Biochemist: The target is an excisionase-family DNA binding domain-containing protein from Tsukamurella, possibly a single domain of it. Its sequence is: MTTTQTNPSTTSDIDELRSRAAISIPRAGEILGISRANAYSLADRGELPSIALGGRRLVPTAALRAMLGVEA

The binder is a 119-residue nanobody that starts as: EVQLVESGGGVVQPGGSLRLSCAASGSTVSGKLMAWYRQAPGKQRELVALIGIDNNTKSADSVKGRFTISRVNAKDTVYLQMNSLRPEDTALYYCYMNEIPSRDRPGYWGQGTLVTVSS

A model of the two together, with the target as the first chain:
């Protein structure tokens, strides 16, 4: 995982969702205002979508944009 | 049926304050992703602030330190406290709700409340 975020705001979050295809489960939680533990719990139950990539589970950013109501 | 009704918009001088309200009916605000968006004429709709299902809050760089989102579950109402208002904050402000655990359902939008910041 090579993602680095130093200025956590909705502005930078939206930029990330538009520039990346998928992000980590904890990062998805940060963007949605969800705790790290709850983000993993939701992912385990299939309530936060995830895909396998490079030996890790990642959340598609298109799904996050839909959840937030962000225009594509 | 879920409905979101915004109120509290109006005309205010630069440097002033307003508090927007978003009252939900047909659903609760507890445990939902709630957000405020705004759209000025001729501009794209912008996410201003959100409060997640765990009550963590975030805001846009353009309003950080000036706008605060909060919710009161007992009233099924979400608020946006807007301080130090500037002319560029003039926009139609929309309330948004989504149930994060159910991404197959569309989010819900209010009709908007107009905020005009002018001298």
């Amino acid at each position: 995982m090579t993602t680095t975020q130093t200025n956590p705001s909705t502005t930078s979050d939206i930029d990330e969702l538009r520039s990346r295809a998928a992000i980590s489960i904890p990062r998805a939680g940060e963007i949605l205002g969800i705790s790290r533990a709850n983000a993993y719990s939701l992912a385990d139950r299939g309530e936060l979508p995830s895909i396998a990539l490079g030996g890790r589970r990642l959340v598609p950013t298109a799904a996050l944009r839909a959840m937030l109501g962000v225009e594509a | 049926e879920v409905q979101l009704v915004e109120s509290g918009g109006g005309v205010v001088q630069p440097g002033g304050s307003l508090r927007l309200s978003c009252a939900a009916s047909g659903s609760t605000v507890s445990g939902k992703l709630m957000a405020w968006y705004r759209q000025a004429p001729g501009k794209q709709r912008e996410l201003v602030a959100l409060i997640g299902i765990d009550n963590n809050t975030k805001s846009a760089d353009s309003v950080k330190g000036r706008f605060t989102i909060s919710r009161v579950n007992a009233k099924d109402t979400v608020y946006l406290q807007m301080n130090s208002l500037r002319p560029e904050d003039t926009a139609l402000y929309y309330c948004y709700m989504n149930e994060i655990p159910s991404r197959d359902r569309p989010g819900y939008w209010g009709q908007g409340t107009l905020v005009t910041v002018s001298s």

Where does it sit?

Structural biologist: On a site combining helices and loops, around target residues T10 to I14, E30 to N38, L42, E47 and M67 to G69. Numbering is sequential along each chain, with no antibody scheme. The structures and every rise or fall in binding are computed, and none is confirmed by measurement.

Biochemist: Tell me whether the L50W, N98E, I100F variant is predicted to gain or lose affinity.

Structural biologist: It loses a great deal of predicted affinity. Originally, binder L50 in CDR2 rests against target T10, while in CDR3, N98 hydrogen-bonds to the target's M67 backbone and I100 contacts its L32 and M67. The variant cannot be placed reliably, so added bulk and charge are only possible causes.

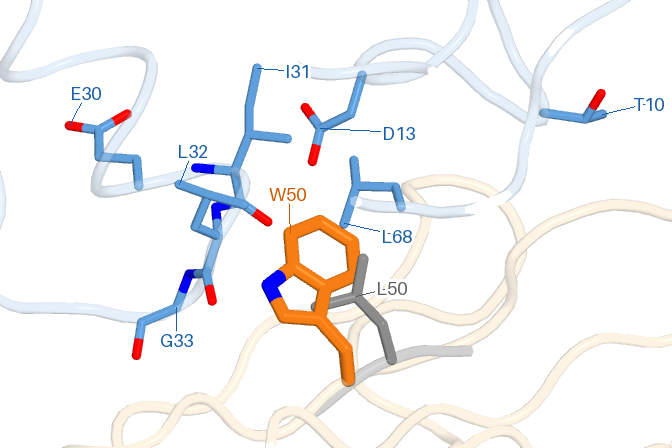
L50W near target T10, E30 and L32, with the old side chain gray, the new one orange and target residues blue. Only one of the repeated predictions is pictured each time, with dashes for its possible hydrogen bonds; only those that persist from model to model count as bonds in the text.

Biochemist: Does the I53W, I100E, P101H variant bind less well than the starting design?

Structural biologist: Yes, far less well in the prediction. Binder I53 normally meets target I34, and binder P101 meets target L42 and E47. No dependable complex emerges, though glutamate at binder position 100 would plausibly be ill suited to the target's nonpolar L32 and M67.

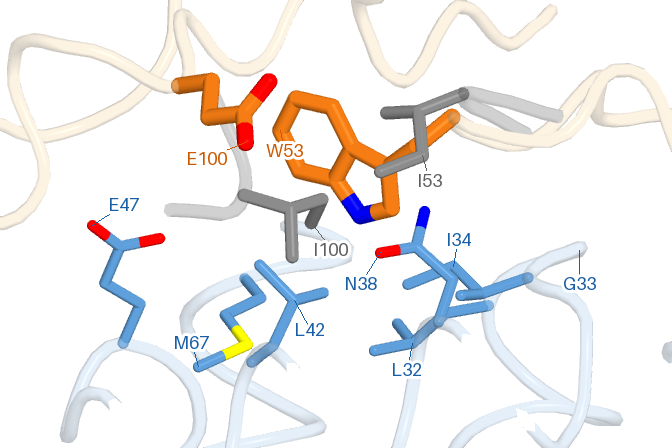
I53W and I100E laid onto the earlier pose, near target L32, I34 and M67.

Biochemist: Is it true that I53L, P101S and R105H would leave binding unaffected?

Structural biologist: No, predicted binding rises, and all three carry forward. Binder L53 still contacts target I34, while S101 only grazes target L42 and E47. In CDR3, where R105 had no stable partner, H105 hydrogen-bonds to the target's E47 backbone and lies against its P49 and M67. That may explain the gain, but the substitution is not isolated.

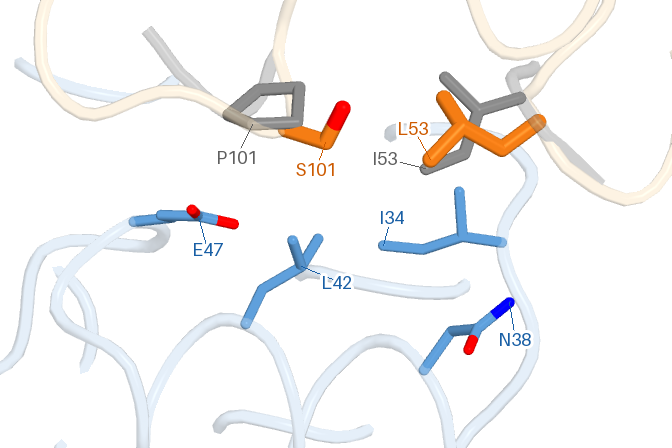
I53L and P101S with target I34, N38, L42 and E47.

Biochemist: Can G107S be regarded as beneficial for engaging the target?

Structural biologist: Yes, it is predicted to be beneficial, and it joins the best design so far. Neither glycine nor serine at this CDR3 position touches the target consistently, so the contacts do not explain why.

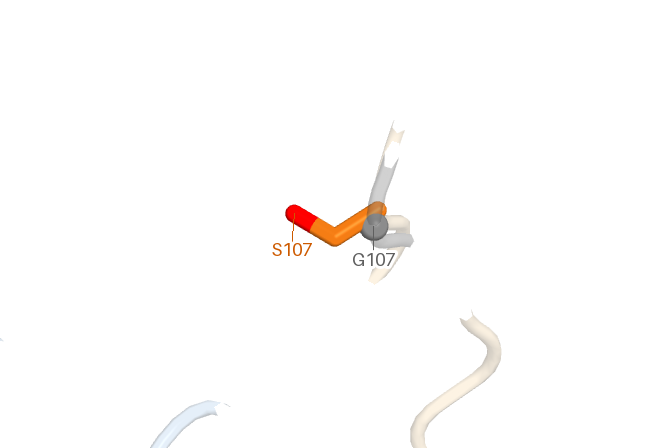
G107S, with no target residue close enough to draw.

Biochemist: Explain what L50I, G52E and R103F do to binding.

Structural biologist: They severely impair modelled binding. Beforehand, binder L50 touches target T10, binder R103 touches target G46, and G52 in CDR2 skims target L32 to I34. A glutamate may not fit where that glycine sits, but there is no trustworthy structure to show it.

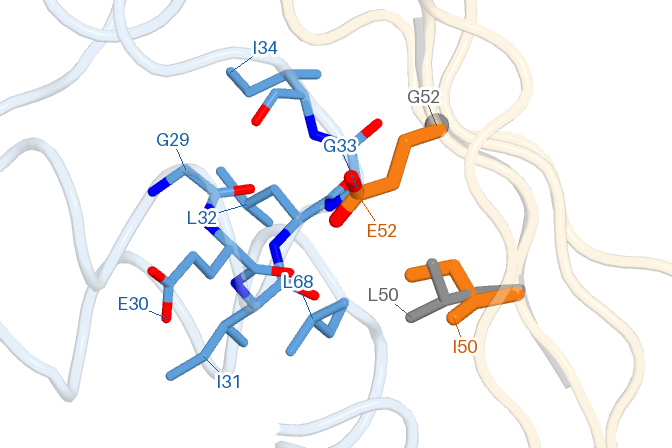
L50I and G52E laid onto the earlier pose, near target L32, G33 and I34.

Biochemist: In your view, is Y96W a gain or a loss?

Structural biologist: Seemingly a large loss, as computed. Binder Y96 in CDR3 nestles against target M67, L68 and G69 and hydrogen-bonds to the backbone there. Tryptophan still touches M67 and L68 but loses those bonds, and binder N98 stops packing against target M67. I infer that a larger ring cannot stand in for tyrosine's well-placed hydroxyl.

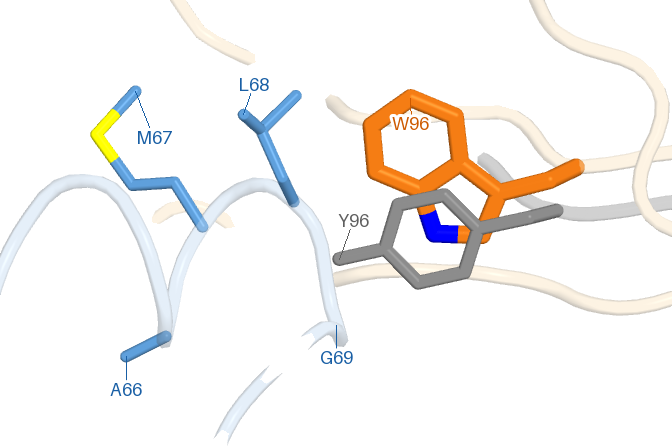
Y96W with target A66, M67, L68 and G69.

Biochemist: Does the G31D, L50R, S102T variant gain or lose affinity?

Structural biologist: It gains predicted affinity and becomes the best design so far. Binder position 50 trades its contact with target T10 for hydrogen bonds to the target's E30 and I31 backbone and packing against its L32. Arginine's long chain and donor-rich tip suit backbone carbonyls. Binder L53 also gains a backbone bond to target G33, while binder K58 loses its bond to target E30. D31 in CDR1 and T102 in CDR3 make little or no contact, so R50 is the likeliest contributor, though it is not isolated.

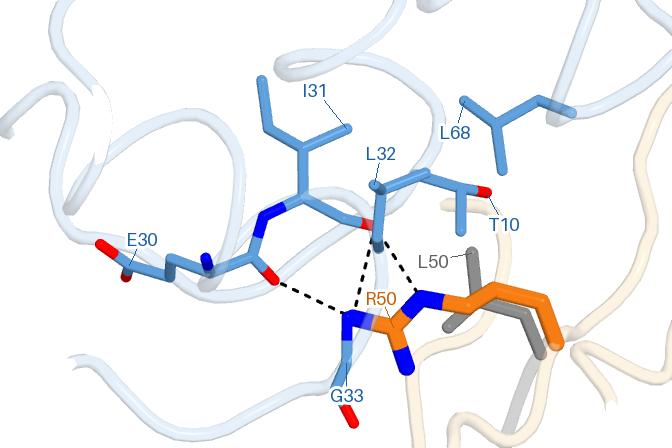
L50R with target T10, E30, I31 and L32.

Biochemist: Does the K58T, Y96Q, T102K variant bind less well than the best design so far?

Structural biologist: Yes, it is expected to bind much less well. In CDR2, T58 touches target S9 and T10 but cannot make lysine's salt bridge to target D13. Binder Q96 keeps a bond to the target's M67 backbone without the ring's packing, and K102 finds no lasting partner. Losing either the charge pair or the ring could matter.

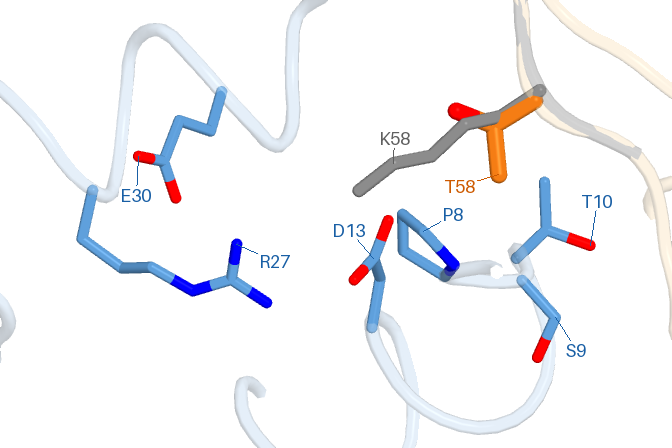
K58T with target S9, T10, D13 and R27.

Biochemist: Would D54N, N56K and Y96I leave binding unaffected?

Structural biologist: No, computed binding drops sharply. In CDR2, position 54 swaps a hydrogen bond to the target's S35 backbone for one to its G33, and position 56 loses contact with that glycine. Binder I96 merely brushes target L68 and G69. That fits a need for tyrosine, although the CDR2 substitutions may contribute.

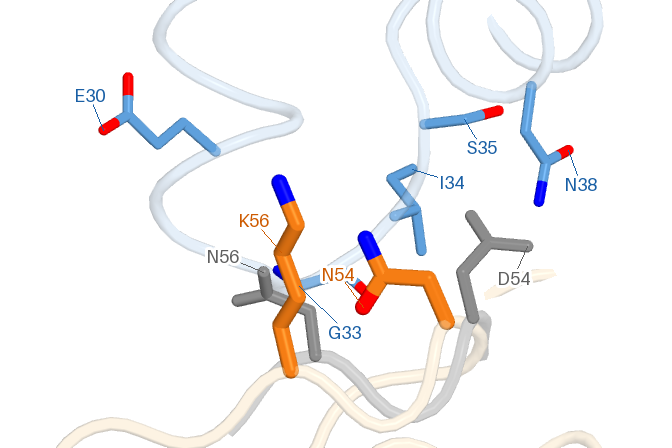
D54N and N56K with target G33, I34 and S35.

Biochemist: Can L33V, K58Y and S59G be regarded as beneficial?

Structural biologist: No, they are predicted to be highly detrimental. Binder L33 in CDR1 ordinarily contacts target L32 and L68, K58 pairs with target D13, and S59 bonds through its backbone to target T10. With no credible placement for the variant, I can only suspect shorter reach, lost charge or a looser backbone.

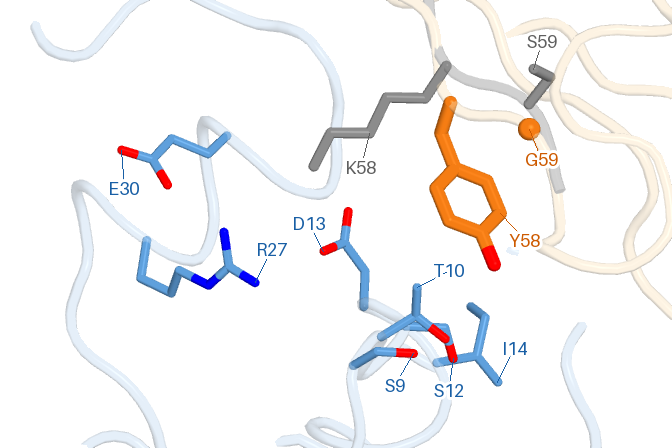
K58Y and S59G with target S9, T10 and D13.

Biochemist: Explain what Y96S, S101A and R103K do to binding.

Structural biologist: They strongly impair predicted binding. Binder S96 loses the tyrosine's hold on target A66 to G69, suggesting that a hydroxyl needs the ring's reach. Binder A101 stays as marginal as serine, while K103 touches target G46 and E47 but gives up arginine's bond to the target's R45 backbone, another possible cost.

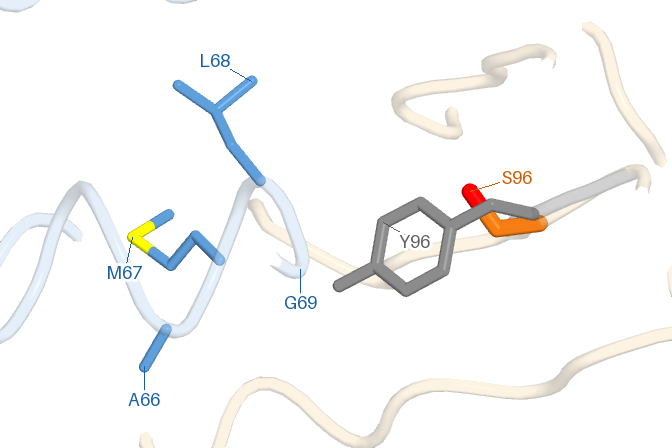
Y96S with target A66, M67, L68 and G69.

Biochemist: Is G52L a gain or a loss, as you see it?

Structural biologist: Apparently a heavy loss in the model. Leucine presses against target L32 and G33, which glycine only skims. Binder R50 loses its bond to target E30 and its packing against target L32, turning to target T10 and D13, while binder L33 shifts from target L68 to M67. The added side chain seems to displace its neighbours from better contacts.

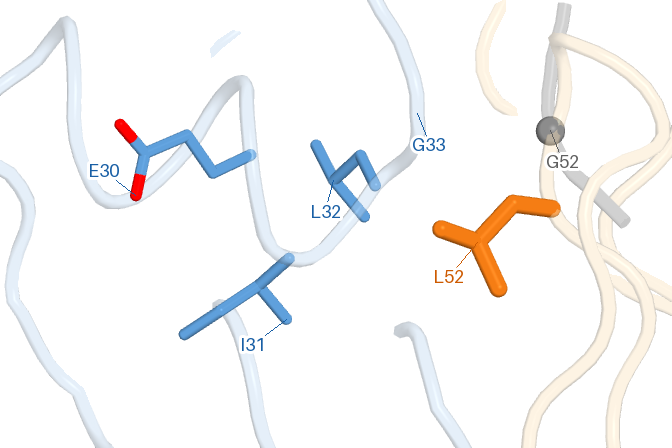
G52L with target E30, I31, L32 and G33.

Biochemist: Tell me whether the L53N, D54E, N56Y variant gains or loses affinity.

Structural biologist: Neither; predicted affinity is about the same, and the substitutions are not kept. Binder N53 and E54 lose the packing against target I34 and the bonds to the target's G33 and S35 backbone. Binder Y56 rests on target G33, as asparagine does. This stretch appears tolerant, though the contacts do not explain why those losses cost so little.

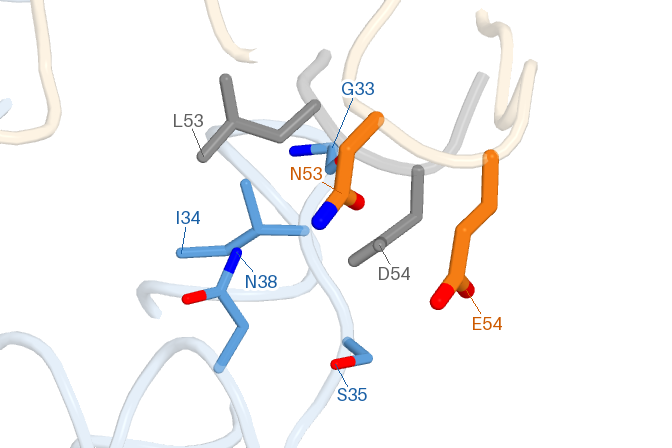
D54E and L53N with target G33, I34, S35 and N38.

Biochemist: Does the R50L, S101L, H105R variant bind less well than the best design so far?

Structural biologist: Yes, far less well, as modelled. Binder L50 returns to target T10, abandoning the target's E30 to L32 stretch. Binder L101 gains contact with target L42, and R105 retains histidine's contacts with target E47, P49 and M67. That points to the loss of R50, without isolating it.

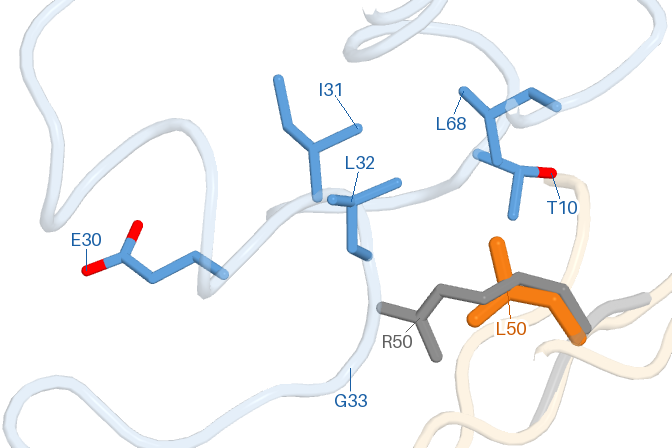
R50L with target T10, E30, I31 and L32.

Biochemist: Is it true that G52F, L53P and S59R would leave binding unaffected?

Structural biologist: No, expected binding falls steeply, and the variant's position is uncertain. Phenylalanine may crowd target L32 and G33, and proline may disturb binder L53's backbone bond to that G33. Binder S59 holds target T10 through its backbone, so arginine's effect there is harder to judge.

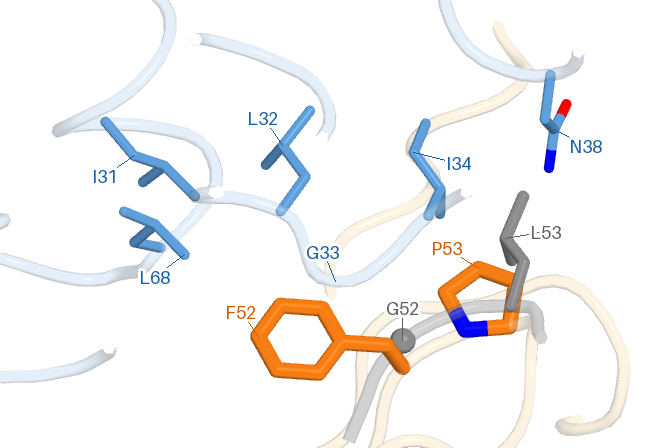
G52F and L53P with target L32, G33 and I34.

Biochemist: Can R50N, D54Q and H105L be considered beneficial?

Structural biologist: No, they are very detrimental to predicted binding, and no reliable arrangement results. Asparagine is probably too short to reproduce binder R50's bonds to target E30 and I31. Binder D54's bond to target S35 is also at risk, and a leucine side chain cannot replace H105's bond to target E47.

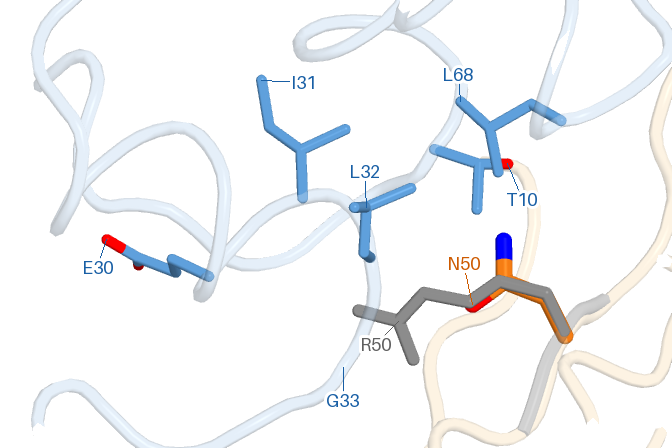
R50N laid onto the earlier pose, near target E30, I31 and L32.

Biochemist: Explain what D54Y, K58T and T102H do to binding.

Structural biologist: They greatly impair computed binding, leaving no convincing complex. Threonine again removes binder K58's pairing with target D13, and tyrosine adds bulk where binder D54 meets target I34 and S35. Binder T102 hardly reaches target E47, so I suspect the other two positions.

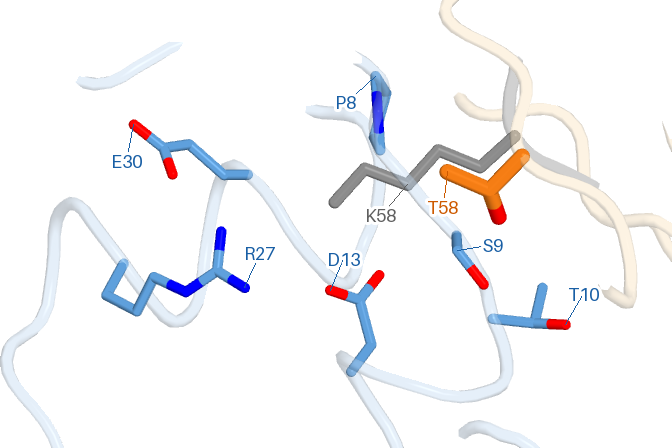
K58T with target P8, S9, T10 and D13.

Biochemist: Which design is best overall?

Structural biologist: The one carrying G31D, L50R, I53L, P101S, S102T, R105H and G107S. It is predicted to bind far better than the start, with a confidently modelled interface. Its sequence is: EVQLVESGGGVVQPGGSLRLSCAASGSTVSDKLMAWYRQAPGKQRELVARIGLDNNTKSADSVKGRFTISRVNAKDTVYLQMNSLRPEDTALYYCYMNEISTRDHPSYWGQGTLVTVSS

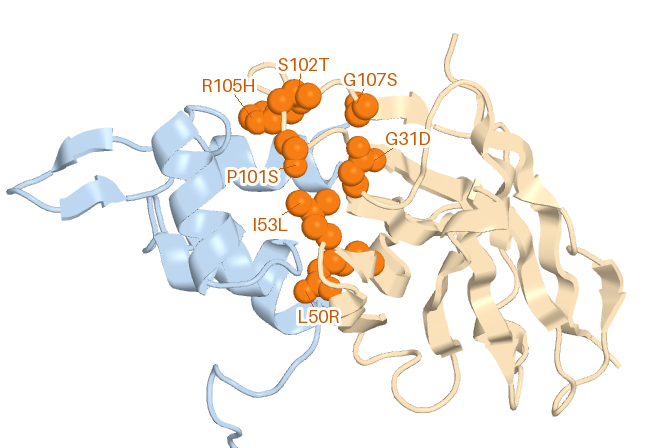
The final complex, with the target pale blue, the binder pale orange and side chains that differ from the start as orange spheres.

Biochemist: What does this target want from a binder?

Structural biologist: The predictions favor side chains that hydrogen-bond to the target's backbone while lying against its nonpolar residues. The clearest is binder Y96, along target A66 to G69. Binder R50 does likewise at target E30 to L32, and H105 at target E47, P49 and M67, though their evidence comes from combined substitutions, and arginine at 105 can make the same contacts.

They also favor glycine at binder position 52, serine at 107 for unexplained reasons, and probably lysine at 58, opposite target D13. Binder L33 and I100 supply nonpolar contact, and binder S59 to D61 holds target S9 to T11. Binder positions 53, 54 and 56 accept some change. The modelled results argue against adding bulk at 52, replacing the tyrosine at 96, shortening the arginine at 50 or removing the positive charge at 58.